# A helical minibinder against the ubiquitin-like domain of TMUB1

The starting design was a 73-residue minibinder that laid two helices across the strands and adjoining loops of its target, the ubiquitin-like domain of human transmembrane and ubiquitin-like domain-containing protein 1 (TMUB1).

Target sequence: LVLRLKFLNDSEQVARAWPHDTIGSLKRTQFPGREQQVRLIYQGQLLGDDTQTLGSLHLPPNCVLHCHVSTRVG

Starting binder sequence: SPAREREIRDVFRFIRDILDSFLALEFSGDFGALAAYLRDTAADDLNVDDKIRRDLERLLAEYRRKYEEKKAQ

Predicted starting complex, target first:
């Protein structure tokens, strides 16, 4: 499963994941150490349940997920 | 300044892309929840003044109207 992660500065990151991966595991893999600062949006809907699997979303190949990473300084 | 103007443009492009994706759905979403999130995103990434807030609310109102028209079809 190939995902296009689109960011605020119009950059794009390609991510490979499996249908059984959860939203939480995707965040941990792509943004290690910052997963609680990441919000993913698909088709205008915030993906707020970190336990939801990617397969349950029925994501088409190469779909776009909008990613917002908080710039909070800890 | 040119750097701040670019930052504002990037945030609004990000927001507009998300709103366009929302309208492409054949259903139903919760526009109010999305709008609240987008306001929060702008506040997180920008030092929002009155002009930016007015521009954002105008954009959200435009997309709310589009959403309500599509829903009525």
């Amino acid at each position: 499963l190939v995902l296009r992660l689109k960011f605020l500065n119009d950059s794009e990151q390609v991510a490979r994941a499996w249908p059984h991966d959860t939203i939480g595991s995707l965040k941990r893999t792509q943004f290690p150490g910052r997963e609680q600062q990441v919000r993913l949006i698909y088709q205008g809907q915030l993906l707020g349940d970190d336990t939801q699997t990617l397969g349950s979303l029925h994501l088409p190949p190469n779909c776009v997920l909008h990613c917002h990473v908080s710039t909070r300084v800890g | 300044s040119p750097a701040r103007e670019r930052e504002i443009r990037d945030v609004f492009r990000f927001i507009r892309d998300i709103l366009d994706s929302f309208l492409a759905l054949e259903f139903s979403g919760d526009f109010g929840a999305l709008a609240a999130y987008l306001r929060d995103t702008a506040a997180d990434d920008l030092n929002v003044d009155d002009k930016i807030r007015r521009d954002l609310e105008r954009l959200l109102a435009e997309y709310r109207r589009k959403y309500e028209e599509k829903k009525a079809q």

On binder helix 1, Val11 and Phe14 met the target around Leu8, Ile18 lay against target Ile41 and His66, and Ser21 and Phe22, with Leu25 just beyond the helix, covered the target's Gln43–Gln45 loop. Helix 2 ran from target Gly44 past Leu46 and Arg39 to His68.

All structures and binding changes described here were computed predictions, not measurements. Each trial was compared with its parent, the best design up to that point.

## The flanks of the two helices

Trial 1 made the substitution D40E in helix 2, and the calculation showed no preference. Binder Asp40 had formed a salt bridge with target Arg39. The longer glutamate kept it and also reached target Arg72, but binder Ser21, Asp44 and Asp45 lost packing contacts. Gains and losses may have cancelled, and the parent was retained.

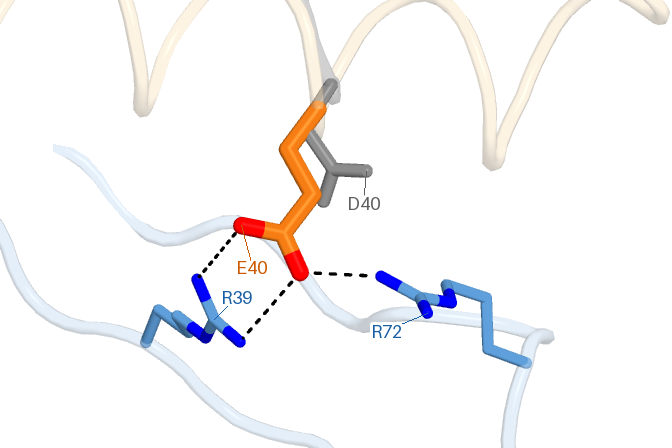
D40E beside target Arg39 and Arg72, with the old side chain in gray, the new one in orange and target residues in blue. Dashes in these pictures mark polar contacts in a single prediction; the text counts only contacts that most of the models share.

Trial 2 combined D17Y and F22D in helix 1 and was disfavored by the calculation. Binder Asp17 had only grazed target Lys6 and His66, while Phe22 rested on target Gly44. Neither new residue could be placed reliably. Glycine leaves its backbone open to a flat ring, so replacing that ring with a carboxylate was plausibly costly, although the tyrosine may also have contributed. Both substitutions were dropped.

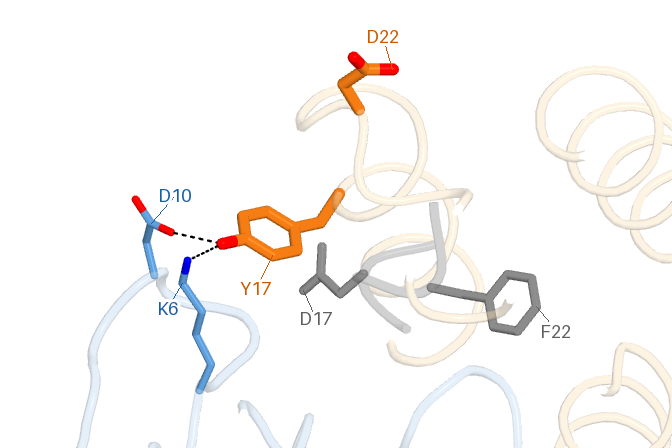
D17Y and F22D, with the old binder superimposed on the new pose and target Lys6 and Asp10 drawn.

## Around target Leu8 and His68

In trial 3, the calculation favored D45S in helix 2. Binder Asp45 had lain against target Leu8 and hydrogen-bonded to His68, whereas serine made only glancing contact with either. Binder Arg13 gained a hydrogen bond to the backbone of target Leu8, while binder Phe14 and Asp44 lost their packing against His68. These contacts offered no clear explanation, but removing a charge from beside a hydrophobic leucine may have lowered the cost of shedding water. This variant became the parent.

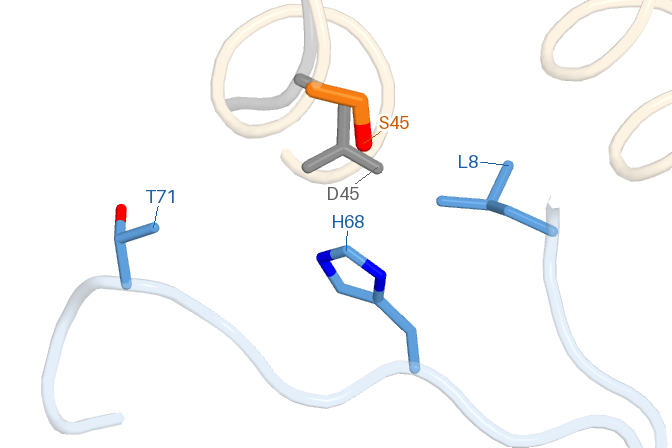
D45S with target Leu8, His68 and Thr71.

Trial 4 paired E7M in helix 1 with T41I in helix 2, and the pair was favored. Binder Glu7 had made no lasting contact, and methionine merely brushed target Leu8. At binder position 41, isoleucine sat against target His68 as threonine had, offering the ring a larger, wholly nonpolar surface. Binder Phe14 and Asp44 regained their packing on that histidine, and Arg13 lost its hydrogen bond to the target backbone. Better burial of His68 is a reasonable inference, but neither substitution was tested alone. Both were carried forward.

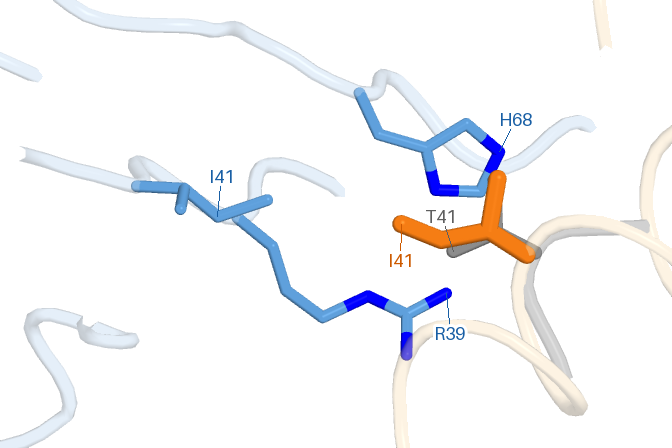
The binder's T41I with target Arg39, Ile41 and His68.

Trial 5 introduced D10L in helix 1, to which the calculation was indifferent. Binder Asp10 had packed against target Leu8, yet the more hydrophobic leucine scarcely reached it or the target's own Asp10. The backbone of binder Ala43 gained a hydrogen bond to target Arg72, while binder Phe14, Phe27 and Tyr37 each lost some packing. Added hydrophobicity had not produced a closer fit, and the aspartate stayed.

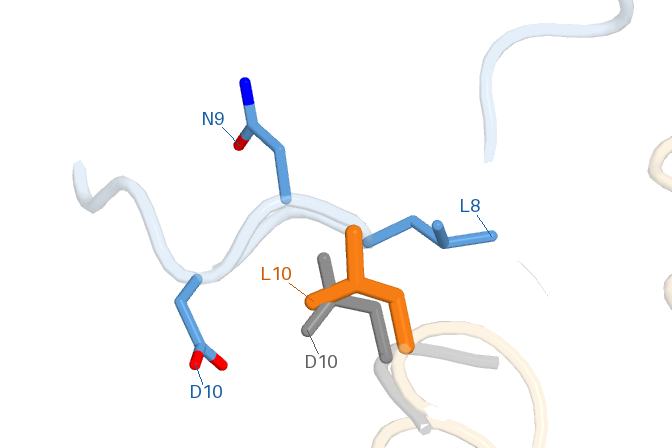
The binder's D10L with target Leu8, Asn9 and Asp10.

## Helix 1 and the target's His68–Arg72 segment

Trial 6 combined F22T in helix 1 with D44Y in helix 2 and was strongly disfavored by the calculation. In the parent, binder Phe22 covered target Gly44, and binder Asp44 hydrogen-bonded to target His68, Ser70 and the backbone of Thr71. The positions of the replacements were too uncertain to interpret. A bulky tyrosine would probably be unable to reproduce the bonds of a compact carboxylate, and threonine would cover less than phenylalanine, so either could have been responsible. The parent was kept.

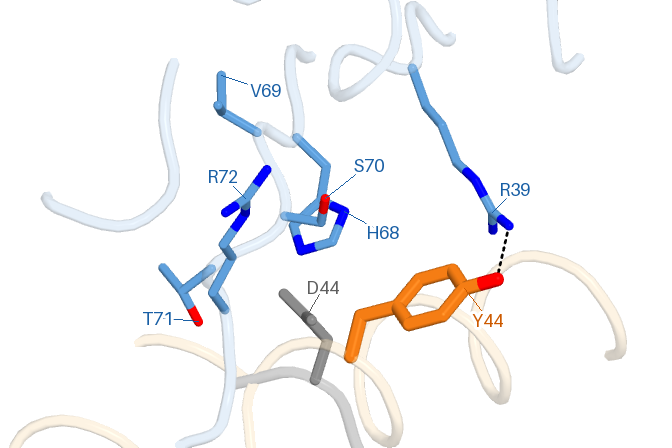
D44Y with target Arg39 and the segment from His68 to Arg72.

Trial 7 made R13H in helix 1 together with D44L, and this pair too was strongly disfavored. Binder Arg13 had formed a salt bridge with target Asp10, which the shorter, mostly neutral histidine hardly touched. Binder Leu44 still lay against target His68, but its side chain could make none of the aspartate's hydrogen bonds. Elsewhere, binder Met7 and Asp17 gained contacts while Phe14 and Phe27 lost some. Neither substitution was kept. Trials 6 and 7 together suggested that Asp44 mattered, although neither isolated it.

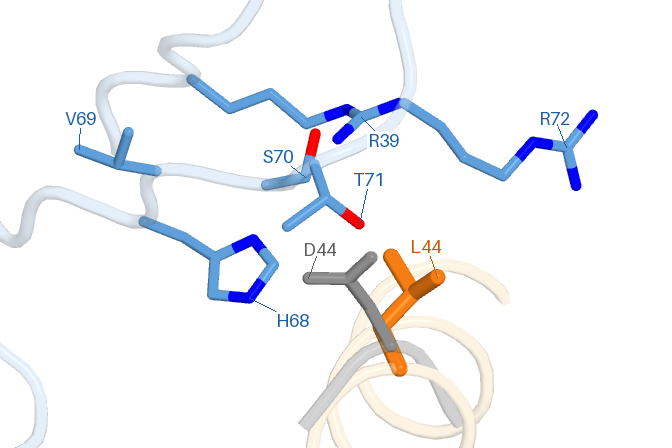
D44L shown against target Arg39, His68, Ser70, Thr71 and Arg72.

## The connecting loop

In trial 8, L25A in the loop between the binder's helices was favored by the calculation. Alanine packed against target Gln43 just as leucine had, and no other contact changed, so the contacts left the result unexplained. Possibly a methyl group was enough beside this polar residue, and the rest of the leucine was surplus. Ala25 passed into the new parent.

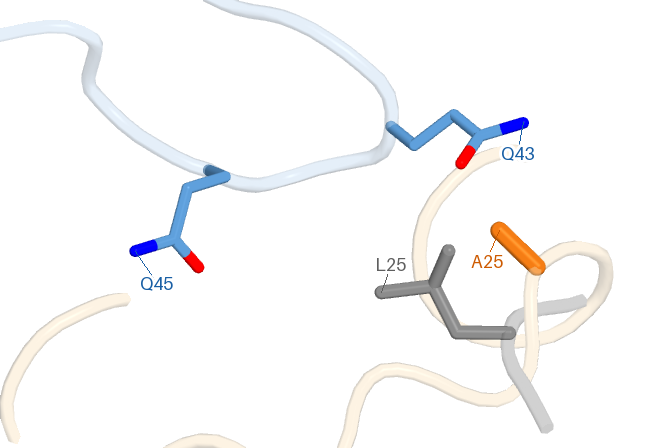
L25A with target Gln43 and Gln45.

Trial 9 placed F27E in the same loop and was neither favored nor disfavored. Binder Phe27 had no persistent contact with the target in this parent, nor did glutamate, although binder Ser21 gained a hydrogen bond to the backbone of target Gly44. Tolerance of so large a chemical change was consistent with a position outside the interface. The substitution was not adopted.

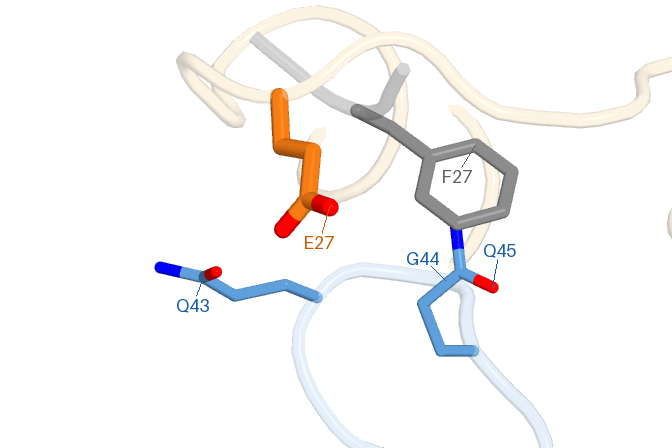
F27E with target Gln43, Gly44 and Gln45.

## The polar edge of helix 1

Trial 10 tested D10H, which came out level with the parent. Histidine preserved the aspartate's contact with target Leu8 and extended to Asn9, and binder Ser21, Phe27 and Ala43 also picked up contacts. A wider set of contacts thus brought no predicted gain in binding. With aspartate, leucine and histidine all tolerated, binder position 10 appeared undemanding, and it was left unchanged.

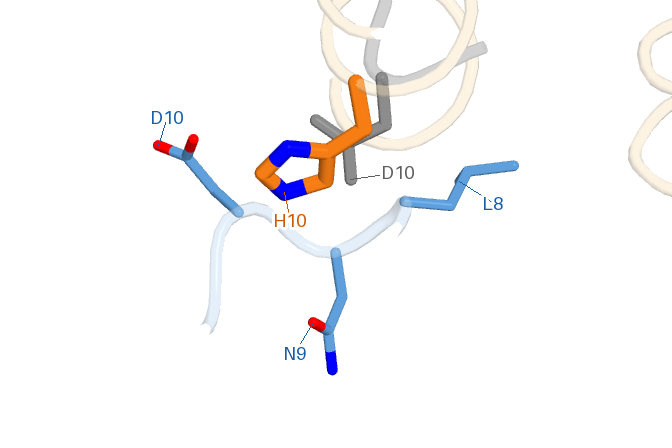
The binder's D10H with target Leu8, Asn9 and Asp10.

Trial 11 joined E5A with S21D, and the calculation again had no preference. Binder position 5 stayed clear of the target with either side chain. Binder Ser21 had only skimmed target Gln43 and Gly44, whereas aspartate packed against Gln43 and hydrogen-bonded to target His66. The new bond may have done no more than repay the cost of partly burying a charge. Neither substitution was carried forward.

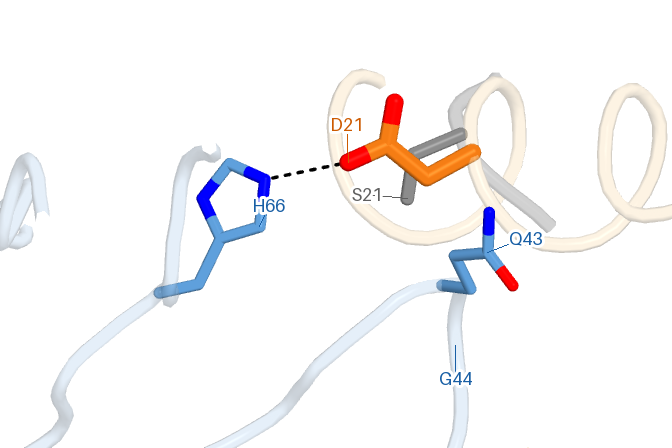
S21D with target Gln43, Gly44 and His66.

In trial 12, D17S was neutral in the calculation. Serine kept the aspartate's packing against target His66 and added a hydrogen bond to it. Elsewhere, the backbone of binder Ser28 bonded to target Gln45, binder Tyr37 traded its hydrogen bond to target Gly44 for contact with Arg39, and binder Asp40 lost its salt bridge to that arginine. The exchange appeared roughly even, and the parent stood.

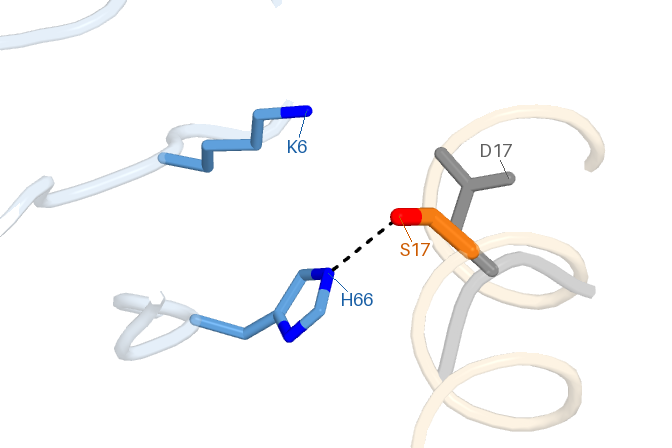
D17S with target Lys6 and His66.

## The face of the target's sheet

Trial 13 combined F27K in the loop with Y37L in helix 2, and the calculation favored the result. Lys27, like the phenylalanine before it, had no stable contact with the target. Binder Tyr37 had lain on target Ile41 and Leu46 and hydrogen-bonded to the backbone of Gly44; leucine instead settled against target Arg39 and Ile41. A smaller aliphatic group may have fitted more easily between the isoleucine and the arginine's hydrocarbon stem. Lysine might also have suited the loop better, so the credit could not be divided. Both entered the parent.

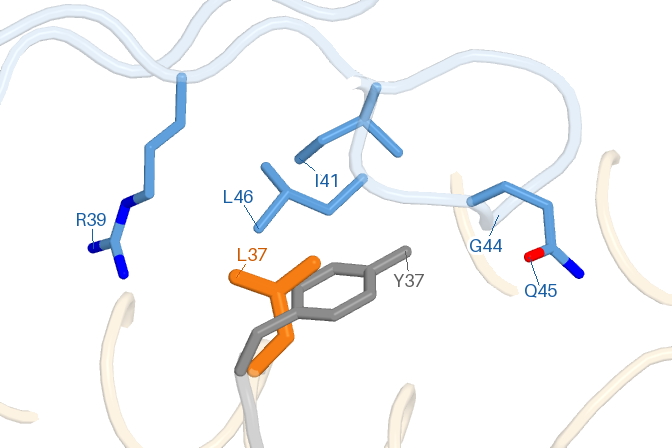
Y37L with target Arg39, Ile41, Gly44, Gln45 and Leu46.

Trial 14 changed the same helix 2 position with L37T, and the calculation rated it about equal to the parent. Threonine made only light contact with target Arg39, Ile41 and Leu46, and binder Asp17 lost its packing on target His66. Leucine's closer packing therefore seemed dispensable. If position 37 had contributed in trial 13, removal of the tyrosine's bulk was the likelier reason. Leu37 remained.

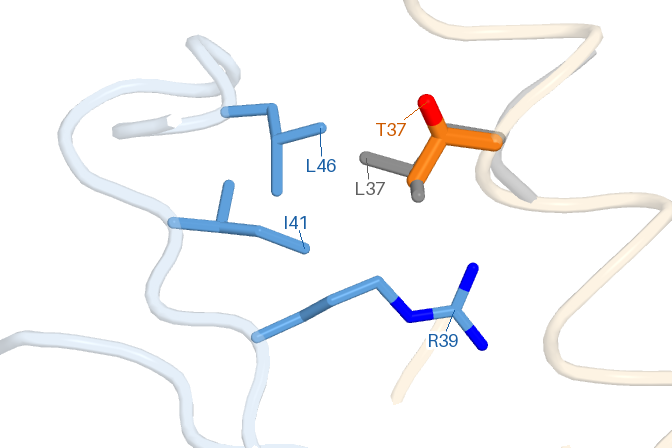
L37T with target Arg39, Ile41 and Leu46.

Trial 15 made F14S in helix 1, which was disfavored by the calculation. The ring of binder Phe14 had spanned target Phe7, Leu8, His66, Cys67 and His68, whereas serine reached only Leu8. Binder Asp10 shifted from target Leu8 to Asn9, binder Ser21 and Ile41 gained contacts, and Asp17 lost its packing on target His66. These adjustments apparently could not replace a broad aromatic surface lying across neighboring strands, and phenylalanine was retained.

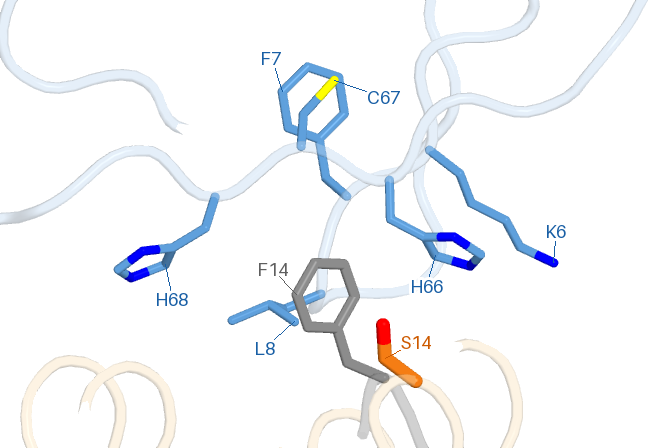
F14S with target Lys6, Phe7, Leu8, His66, Cys67 and His68.

## The whole interface

The best design overall was that of trial 13, carrying E7M, L25A, F27K, Y37L, T41I and D45S. The calculation strongly favored it over the start, and its interface was predicted with confidence.

Final binder sequence: SPARERMIRDVFRFIRDILDSFLAAEKSGDFGALAALLRDIAADSLNVDDKIRRDLERLLAEYRRKYEEKKAQ

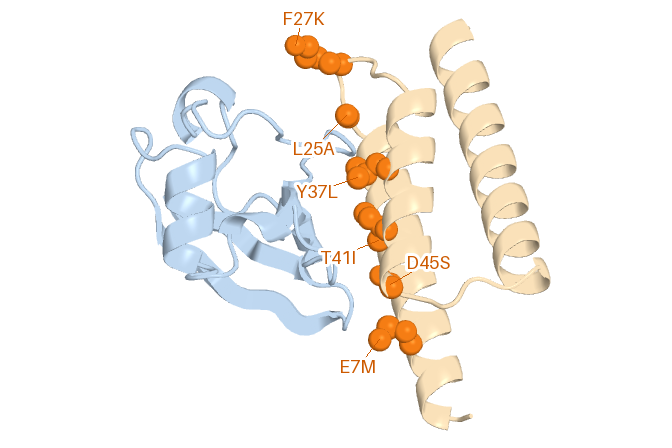
The final complex, with the target in pale blue, the binder in pale orange and side chains that differ from the start as orange spheres.

For this target, the predictions favored a nonpolar center. An aromatic ring at binder position 14 covered the patch between target Leu8, His66 and His68, flanked by the binder's aliphatic Val11, Ile18 and Ile41. Binder Phe22 and Leu34 covered target Gly44. Of these positions, only 14 was tested alone, and 11, 18 and 34 were never varied.

Around that center, the favored design placed matched polar groups. Binder Asp44 hydrogen-bonded to target His68, Ser70 and Thr71 and paired with Arg72. Binder Asp40 formed salt bridges with target Arg39 and Arg72, as binder Arg13 did with target Asp10. Small side chains were preferred at binder positions 25 and 45, with Ser45 hydrogen-bonding to target His68 in the final model, and either leucine or threonine served at 37.

The predictions argued against shrinking binder Phe14 to a small polar residue and, on the evidence of paired substitutions, against polar replacements for Phe22 or bulky, uncharged ones for Asp44. Extra contacts at binder positions 10, 17 and 21 were tolerated but brought no predicted gain in binding.